# Design review: a helical minibinder against a Nocardia DUF1579 protein

The surface under review belonged to a DUF1579 domain-containing protein from Nocardia. It was a face of β-strands bearing both hydrophobic and basic side chains, bordered by loops with acidic ones. The binder was a helical miniprotein of 63 residues.

Target sequence, possibly a single domain of the protein: MTDSALVAMAAMIGEWRTTSEQLPDMVGHTTIEWLDGDAFLLVRLTVPEPAIARTWVVGTDDAYPERLKVLQHDSAGARRIYNGALTGPLWRIWRDAPGDSQRLTGNLEESGNIFRATWERSDAELDPRTWEHQLDIVYTRIA

Starting binder sequence: DEAEFWKEYAEEDLRELLDEDDDDDDDDDDERERELRTLRAIFRAVFKKHGIDFDEFWDDLLR

The two are predicted to dock like this:
Amino acid sequence: MTDSALVAMAAMIGEWRTTSEQLPDMVGHTTIEWLDGDAFLLVRLTVPEPAIARTWVVGTDDAYPERLKVLQHDSAGARRIYNGALTGPLWRIWRDAPGDSQRLTGNLEESGNIFRATWERSDAELDPRTWEHQLDIVYTRIA
Amino acid sequence: DEAEFWKEYAEEDLRELLDEDDDDDDDDDDERERELRTLRAIFRAVFKKHGIDFDEFWDDLLR
């Protein structure tokens, strides 16, 4: 894992209030911590009402250290694996499946205290994909 | 309960990658090996957090 990937991952460590303009009544709490030393991130989102829990485990590819894998599990029983990439403060996470592709693009502001992300979806079976906005998420650091 | 969930999750994804190995002359073998290596490392870390013996799981998967 390169030093630049570790720096980008370390910048996300902490606790974050999690909100979305599209879902104004849902306020979540996200914790991000190291798993197994400094190798992987454990990201846990909880929303108390309605009760939602989602876990990500984020790891790097040893051969391509700015490429990520993300294991996702949520309280509805859904399990997904995403690919990802880090370029400075920019996070891209995606999963390509015919008819059901998802991607997240997120950016950590210079302060290190606000991370803004957008989820998009495509139902295209083949390229080129047309991406539709689904959700904007703001993570605001509280610790 | 969570141990059973993570084992099932790992088995589904890791077995799929293992079963895709059916072309000895394919140049993509290195890329598949890297993906398998990365997912193994991630699941090993998750298993460790939950007190699950990953090496025992992996040996059972390969049988």
């Amino acid at each position: 894992m390169t030093d630049s990937a570790l720096v980008a991952m370390a910048a996300m460590i902490g606790e974050w209030r999690t909100t979305s303009e599209q879902l104004p009544d849902m306020v979540g709490h996200t914790t991000i911590e190291w798993l197994d030393g400094d190798a992987f991130l454990l990201v846990r989102l909880t929303v108390p009402e309605p009760a939602i829990a989602r876990t990500w485990v984020v790891g790097t590819d040893d051969a391509y250290p700015e490429r990520l894998k993300v294991l996702q599990h949520d309280s509805a029983g859904a399990r997904r694996i995403y690919n990802g990439a880090l370029t400075g403060p920019l996070w891209r996470i995606w999963r390509d499946a015919p008819g059901d592709s998802q991607r997240l693009t997120g950016n950590l502001e210079e302060s290190g205290n606000i991370f803004r992300a957008t989820w998009e979806r495509s139902d295209a079976e083949l390229d080129p994909r047309t991406w539709e906005h689904q959700l904007d998420i703001v993570y605001t650091r509280i610790a | 309960d969570e141990a059973e969930f993570w084992k099932e999750y790992a088995e589904e994804d890791l077995r799929e990658l293992l079963d895709e190995d059916d072309d000895d002359d394919d140049d993509d073998d290195d890329e598949r090996e890297r993906e398998l290596r990365t997912l193994r490392a991630i699941f090993r870390a998750v298993f460790k957090k939950h007190g699950i013996d990953f090496d025992e799981f992996w040996d059972d998967l390969l049988r």

The target's strands presented hydrophobic Leu35, Phe40, Leu42, Val57, Leu71 and Ile81, alongside Arg44, Lys69, His73, Arg79 and Arg80. Its loops supplied Asp36 and the stretch from Asp61 to Tyr64.

Every structure here was predicted, and every binding outcome was computed from those models rather than measured. In each round, a script chose substitutions and applied them to the best design so far, called the template.

## Binder helices 1 and 2

Round 1 placed Y9E and I42F in the starting design, which shifted predicted binding unfavorably. Neither design settled convincingly on the target, so contacts could not explain the result. An aromatic ring in helix 1 had become an acid while a branched side chain in helix 2 had become a ring, and either could have been responsible. Both were dropped.

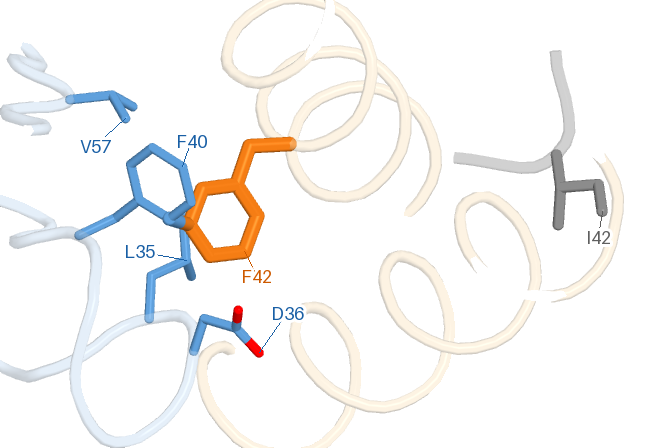
I42F is shown with the old binder laid onto the new pose, the old side chain in gray, the new one in orange, and target Leu35, Asp36, Phe40 and Val57 in blue. Here and below, any dashes link polar atoms that lie close in one sampled model; only those that persist from model to model count as bonds in the text.

Introduced in round 2, E12W and I42K were a setback for modelled binding. The pair exchanged an acid for a bulky indole and a hydrophobic side chain for a positive charge. Again there was no dependable pose to interpret, and the template stayed unchanged.

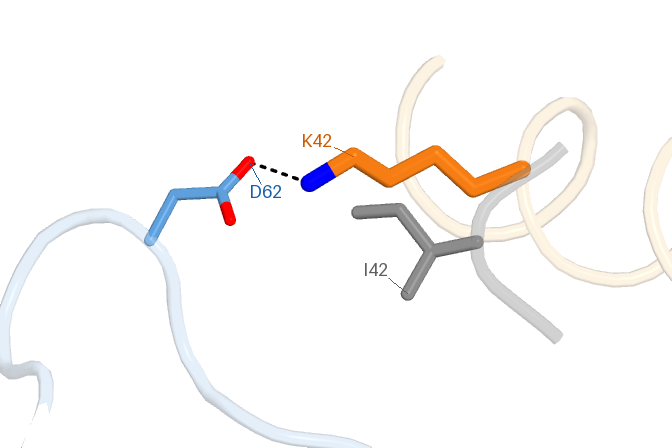
I42K is shown with target Asp62, the old binder overlaid on the new pose.

Following A41Y and A45Q in round 3, the target was predicted to be bound worse than by the template. Both substitutions enlarged alanines about a turn apart on helix 2. The binder's placement remained uncertain, leaving the cause unknown, and neither was kept.

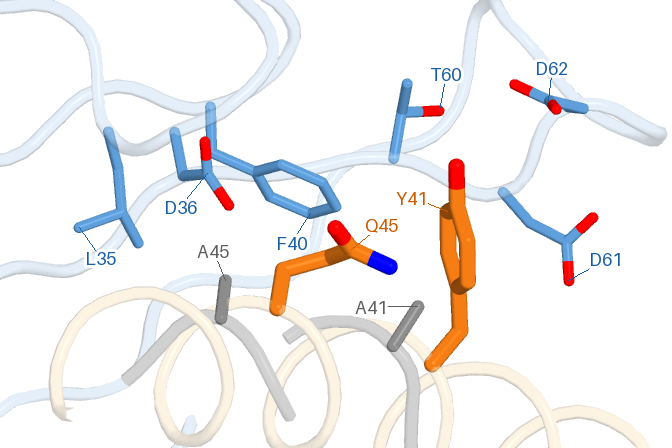
A41Y and A45Q are shown with target Leu35, Asp36, Phe40 and Thr60 to Asp62.

## The strands around target Leu71 and Val57

In round 4, Y9F shifted the template's predicted binding favorably by a large margin. The binder now took a well-defined pose, with its Phe9 against target Leu71, Arg79, Arg80 and Ile81. Only a hydroxyl had been removed. Burying a hydroxyl without a hydrogen-bond partner is costly, so a plain phenyl ring probably suited these aliphatic side chains and arginine stems better. Y9F was carried forward.

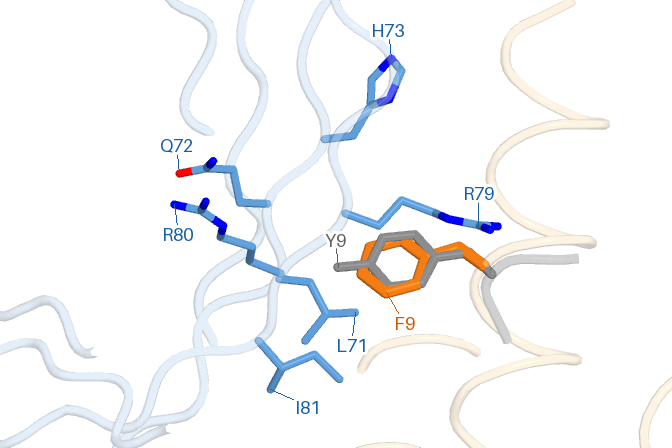
Y9F is shown with target Leu71 to His73 and Arg79 to Ile81.

Introduced in round 5, F9V was a large setback for computed binding. Where binder Phe9 had rested on the target's strands, the valine variant could no longer be placed reliably. Hydrophobicity alone seemed insufficient: valine is short, lacks a ring's broad face and is less at home in a helix. Phe9 stayed.

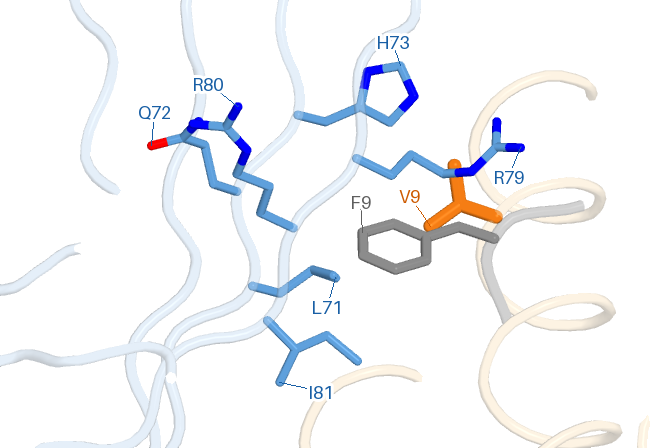
F9V is shown with target Leu71, Arg79, Ile81 and their neighbors.

After E31A and V46I in round 6, the target was expected to be bound better than by the template. Binder residue 31 had no consistent target contact in either form, while residue 46 lay against target Val57 both before and after. Isoleucine's extra carbon may have filled that space more snugly, but the substitutions were not tested separately. Both entered the template.

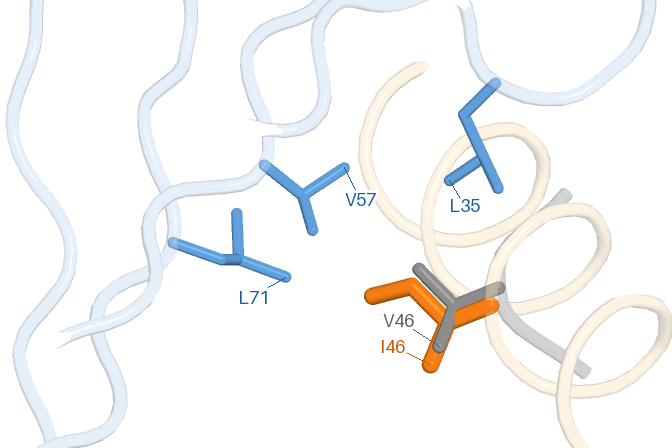
V46I is shown with target Leu35, Val57 and Leu71.

## The patch around target His73, Arg79 and Ile81

Placed in the template in round 7, D13S moved modelled binding in a favorable direction. Binder Asp13 had pressed against target Ile81, whereas serine only grazed it, and a salt bridge appeared between binder Glu8 and target Arg79. Taking a carboxylate away from a hydrophobic side chain plausibly let helix 1 sit more comfortably. Ser13 was retained.

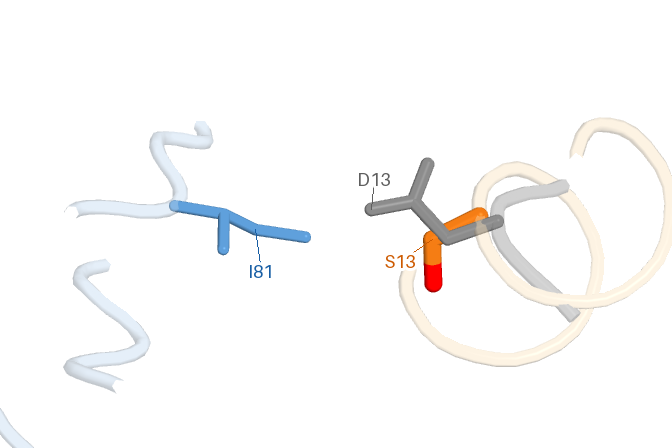
D13S is shown with target Ile81.

E2V and E12D, introduced in round 8, were a major setback for predicted binding. Binder Glu2 had formed a salt bridge with target Arg44 and had both hydrogen-bonded to and leaned on target His73. Valine kept only a faint contact with His73. Binder Asp12 still paired with target Arg79, as Glu12 had, but the bridge from binder Glu8 to that arginine disappeared. The lost polar contacts offered a likely explanation, though each substitution's share was unknown. Neither was kept.

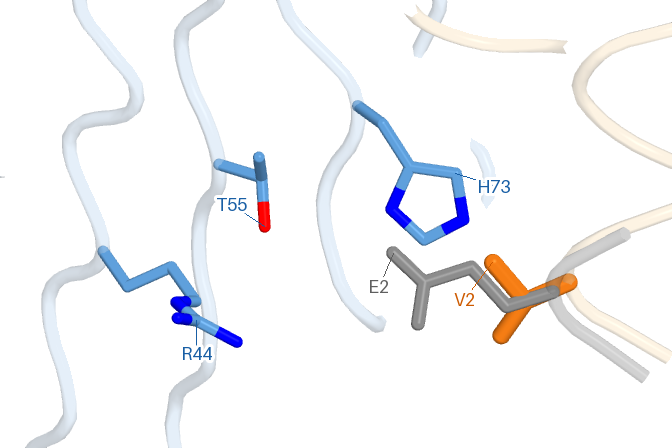
E2V is shown with target Arg44, Thr55 and His73.

Following F9W in round 9, the target was predicted to be bound far worse than by the template. Tryptophan preserved the contacts with target Leu71, Arg79 and Ile81 and reached Gln72 and His73 too. Binder Leu39 and Ile42 also gained contact with target Lys69, and binder Ala41 with target Phe40. However, binder Glu2 and Glu8 lost their respective salt bridges to target Arg44 and Arg79, and binder Trp6 left target Val57. The larger ring apparently shifted the binder at the expense of more useful interactions, and it was discarded.

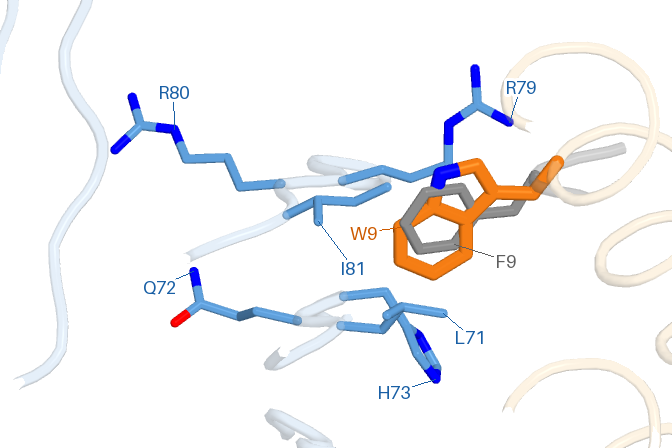
F9W is shown with target Leu71, Gln72, His73, Arg79, Arg80 and Ile81.

In round 10, F9Q and A41L shifted computed binding sharply for the worse. Binder Gln9 stayed against target Arg79 but gave up Leu71 and Ile81, while binder Leu41 merely brushed target Phe40, as alanine had, and Asp62. A close approach of like charges, binder Lys49 and target Arg44, disappeared without rescuing the design. Loss of the ring's hydrophobic packing was a plausible cause, although A41L could have contributed. The template stood.

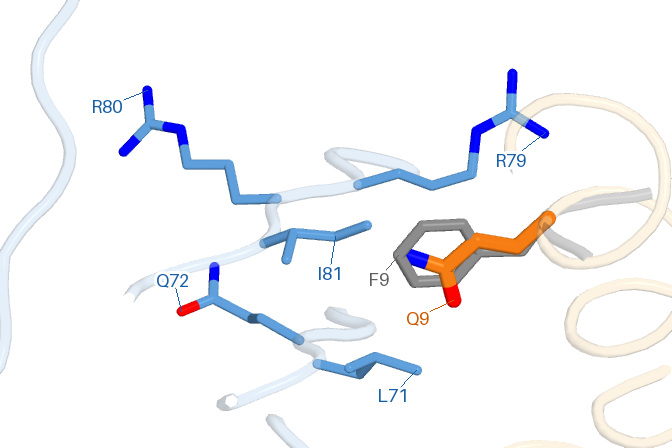
F9Q is shown with target Leu71, Gln72, Arg79, Arg80 and Ile81.

## Where helices 1 and 2 met target Leu71 and Ile81

Introduced in round 11, L39F was a severe setback for modelled binding. Binder Leu39 had contacted target Ile81, and phenylalanine extended this to Lys69 and Leu71. The contacts alone did not explain the decline, though the ring may have crowded a region already occupied by binder Phe9 and Phe43. Leu39 remained.

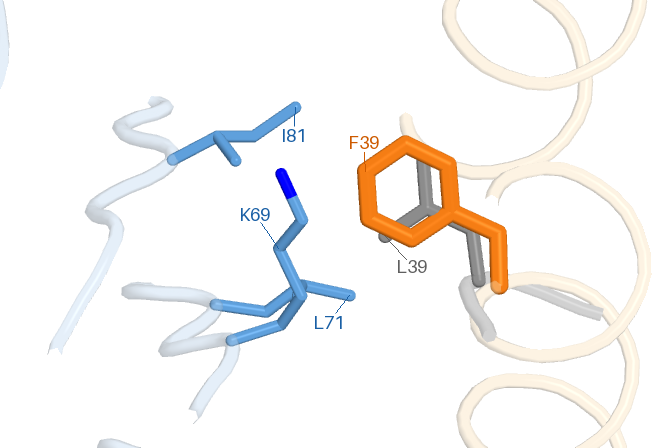
L39F is shown with target Lys69, Leu71 and Ile81.

After F9A and E12D in round 12, the target was expected to be bound much worse than by the template. Binder Phe9 had covered target Leu71, Arg79 and Ile81, and binder Glu12 had paired with Arg79, but the variant had no trustworthy pose. This resembled round 5 and pointed toward the missing ring, without clearing the shortened acid. Both substitutions were dropped.

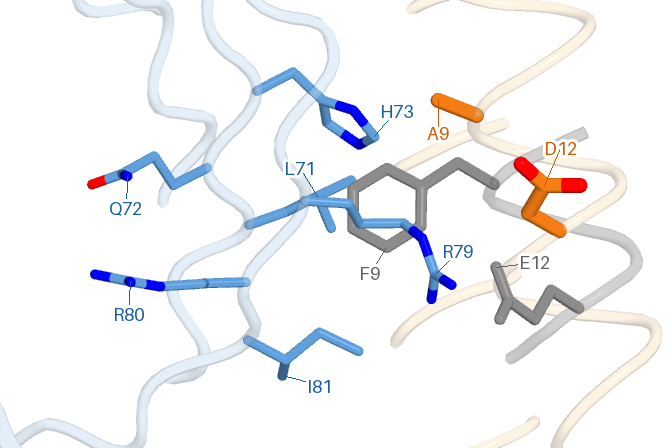
F9A and E12D are shown with target Leu71 to His73 and Arg79 to Ile81.

F43S, placed in the template in round 13, gave a large unfavorable shift in predicted binding. Binder Phe43 had rested on target Leu71, which serine scarcely reached, and binder Ala45 lost contact with target Leu35. The small polar side chain probably left a gap in the hydrophobic interface and may have loosened the seating of helix 2. Phe43 was kept.

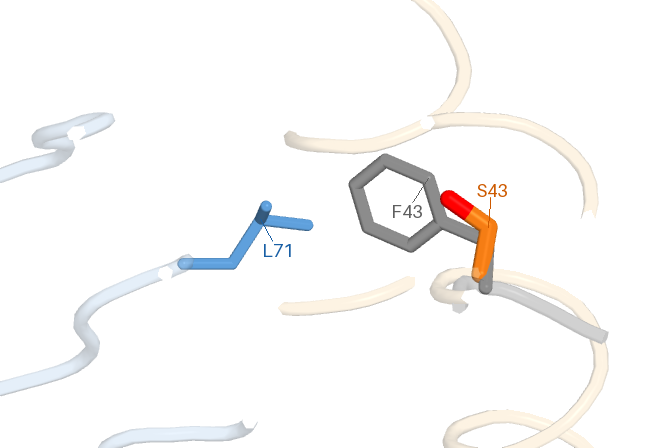
F43S is shown with target Leu71.

## The target's Asp61 loop and the rim of the interface

Introduced in round 14, D30E and A41K were an improvement for computed binding. Binder residue 30 made no lasting target contact as either acid. Binder Ala41 had only skimmed target Phe40, whereas lysine lay against the ring and hydrogen-bonded to the backbone of target Thr60. A long hydrocarbon stem ending in an amine seemed well suited to this boundary between hydrophobic and polar surface, although A41K was never tested alone. Both substitutions were carried forward.

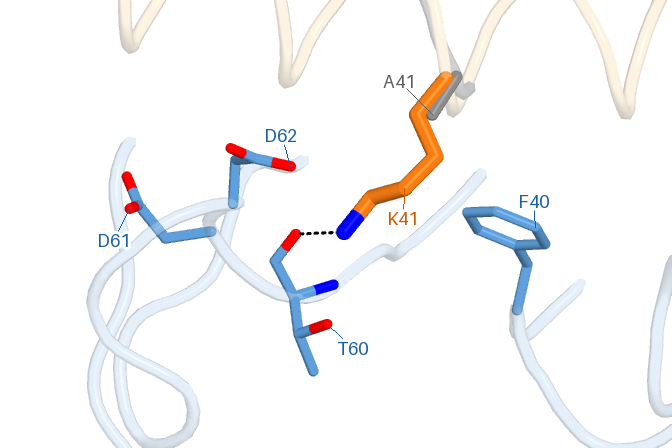
A41K is shown with target Phe40, Thr60, Asp61 and Asp62.

Following R34H in round 15, the target was predicted to be bound about as well as by the template. Binder Arg34 had contacted target Ala63 and Tyr64, and the shorter histidine retained only Ala63. This suggested that the Tyr64 contact contributed little on balance. The template did not change.

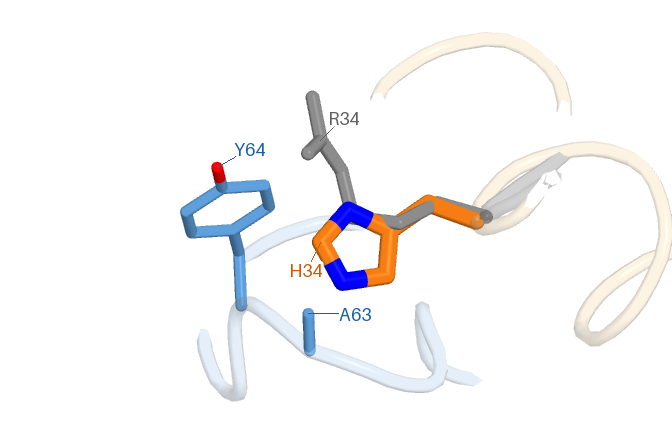
R34H is shown with target Ala63 and Tyr64.

In round 16, F5I and R34H together shifted modelled binding favorably. Binder Phe5 had been in marginal contact with target Arg79, while isoleucine settled against target His73. Binder His34 gave up the arginine's contact with target Tyr64, but this time lay along Asp61, Asp62 and Ala63 and hydrogen-bonded to Asp61. Elsewhere, binder Phe9 gained target Arg80, binder Ile42 gained target Lys69, and binder Ala45 lost target Leu35. Since R34H alone had been neutral, F5I appeared to make the difference, either independently or in concert with the histidine. Both joined the template.

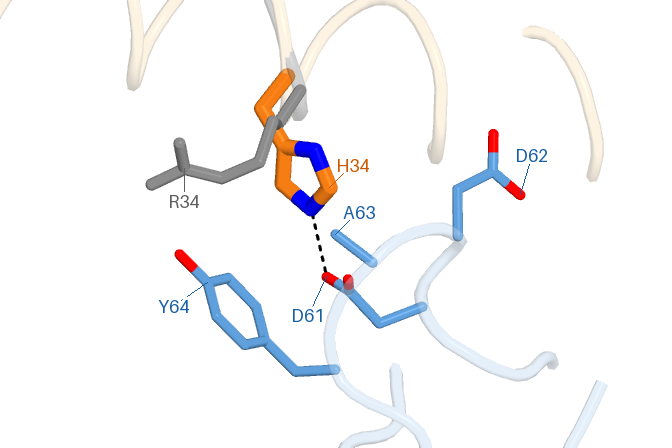
R34H is shown with target Asp61, Asp62, Ala63 and Tyr64.

Introduced in round 17, D28E and W58Y were a neutral change for predicted binding. Neither binder position, in helices 2 and 3 respectively, engaged the target consistently before or after. Keeping an acid acidic and a ring aromatic away from the interface presumably disturbed little. Neither substitution was adopted.

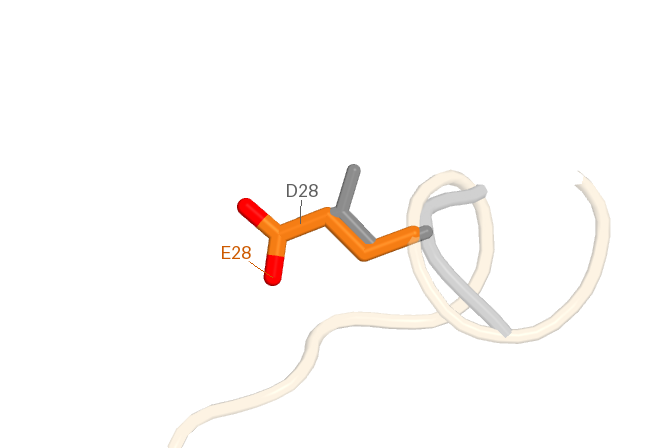
D28E is shown with no target residue near enough to be drawn.

## The whole interface

The best design came from round 16, with a confidently modelled interface and far better predicted binding than the start. It carried F5I, Y9F, D13S, D30E, E31A, R34H, A41K and V46I.

Final binder sequence: DEAEIWKEFAEESLRELLDEDDDDDDDDDEAREHELRTLRKIFRAIFKKHGIDFDEFWDDLLR

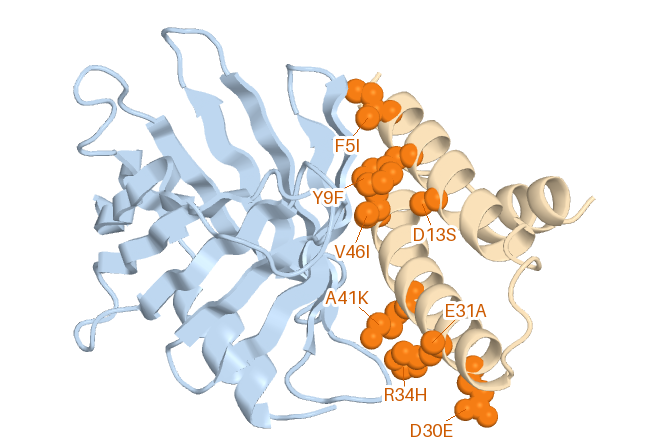
The final complex is shown with the target in pale blue, the binder in pale orange and the side chains that differ from the start as orange spheres.

Most clearly, the predictions favored phenylalanine at binder position 9, against target Leu71, Arg79, Arg80 and Ile81. Around it they favored a large hydrophobic side chain at binder position 43 and leucine over phenylalanine at 39. Binder Trp6, Ile42 and Ile46 completed the hydrophobic center over target Val57, and binder Ile5 covered target His73, although their individual contributions were less well established.

At the rim, the favored design mostly matched charges. Binder Glu2 paired with target Arg44, binder Glu8 and Glu12 with target Arg79, and binder Glu35 with target Lys69. On the acidic side, binder Arg37 and Lys48 paired with target Asp62 and Asp36, respectively, while binder Lys41 and His34 hydrogen-bonded to the target's Thr60 backbone and Asp61. Beside target Ile81, the predictions preferred a small neutral serine to an aspartate at binder position 13.

The predictions argued against shrinking, enlarging or hydroxylating binder Phe9, putting a phenyl ring at 39, or placing a small polar residue at 43. On the less direct evidence of paired substitutions, they also discouraged removing the acid at binder position 2 or shortening the one at 12. Overall, they favored hydrophobic side chains sized to fit the strands, surrounded by intact salt bridges, over bulkier ones that simply touched more of the target.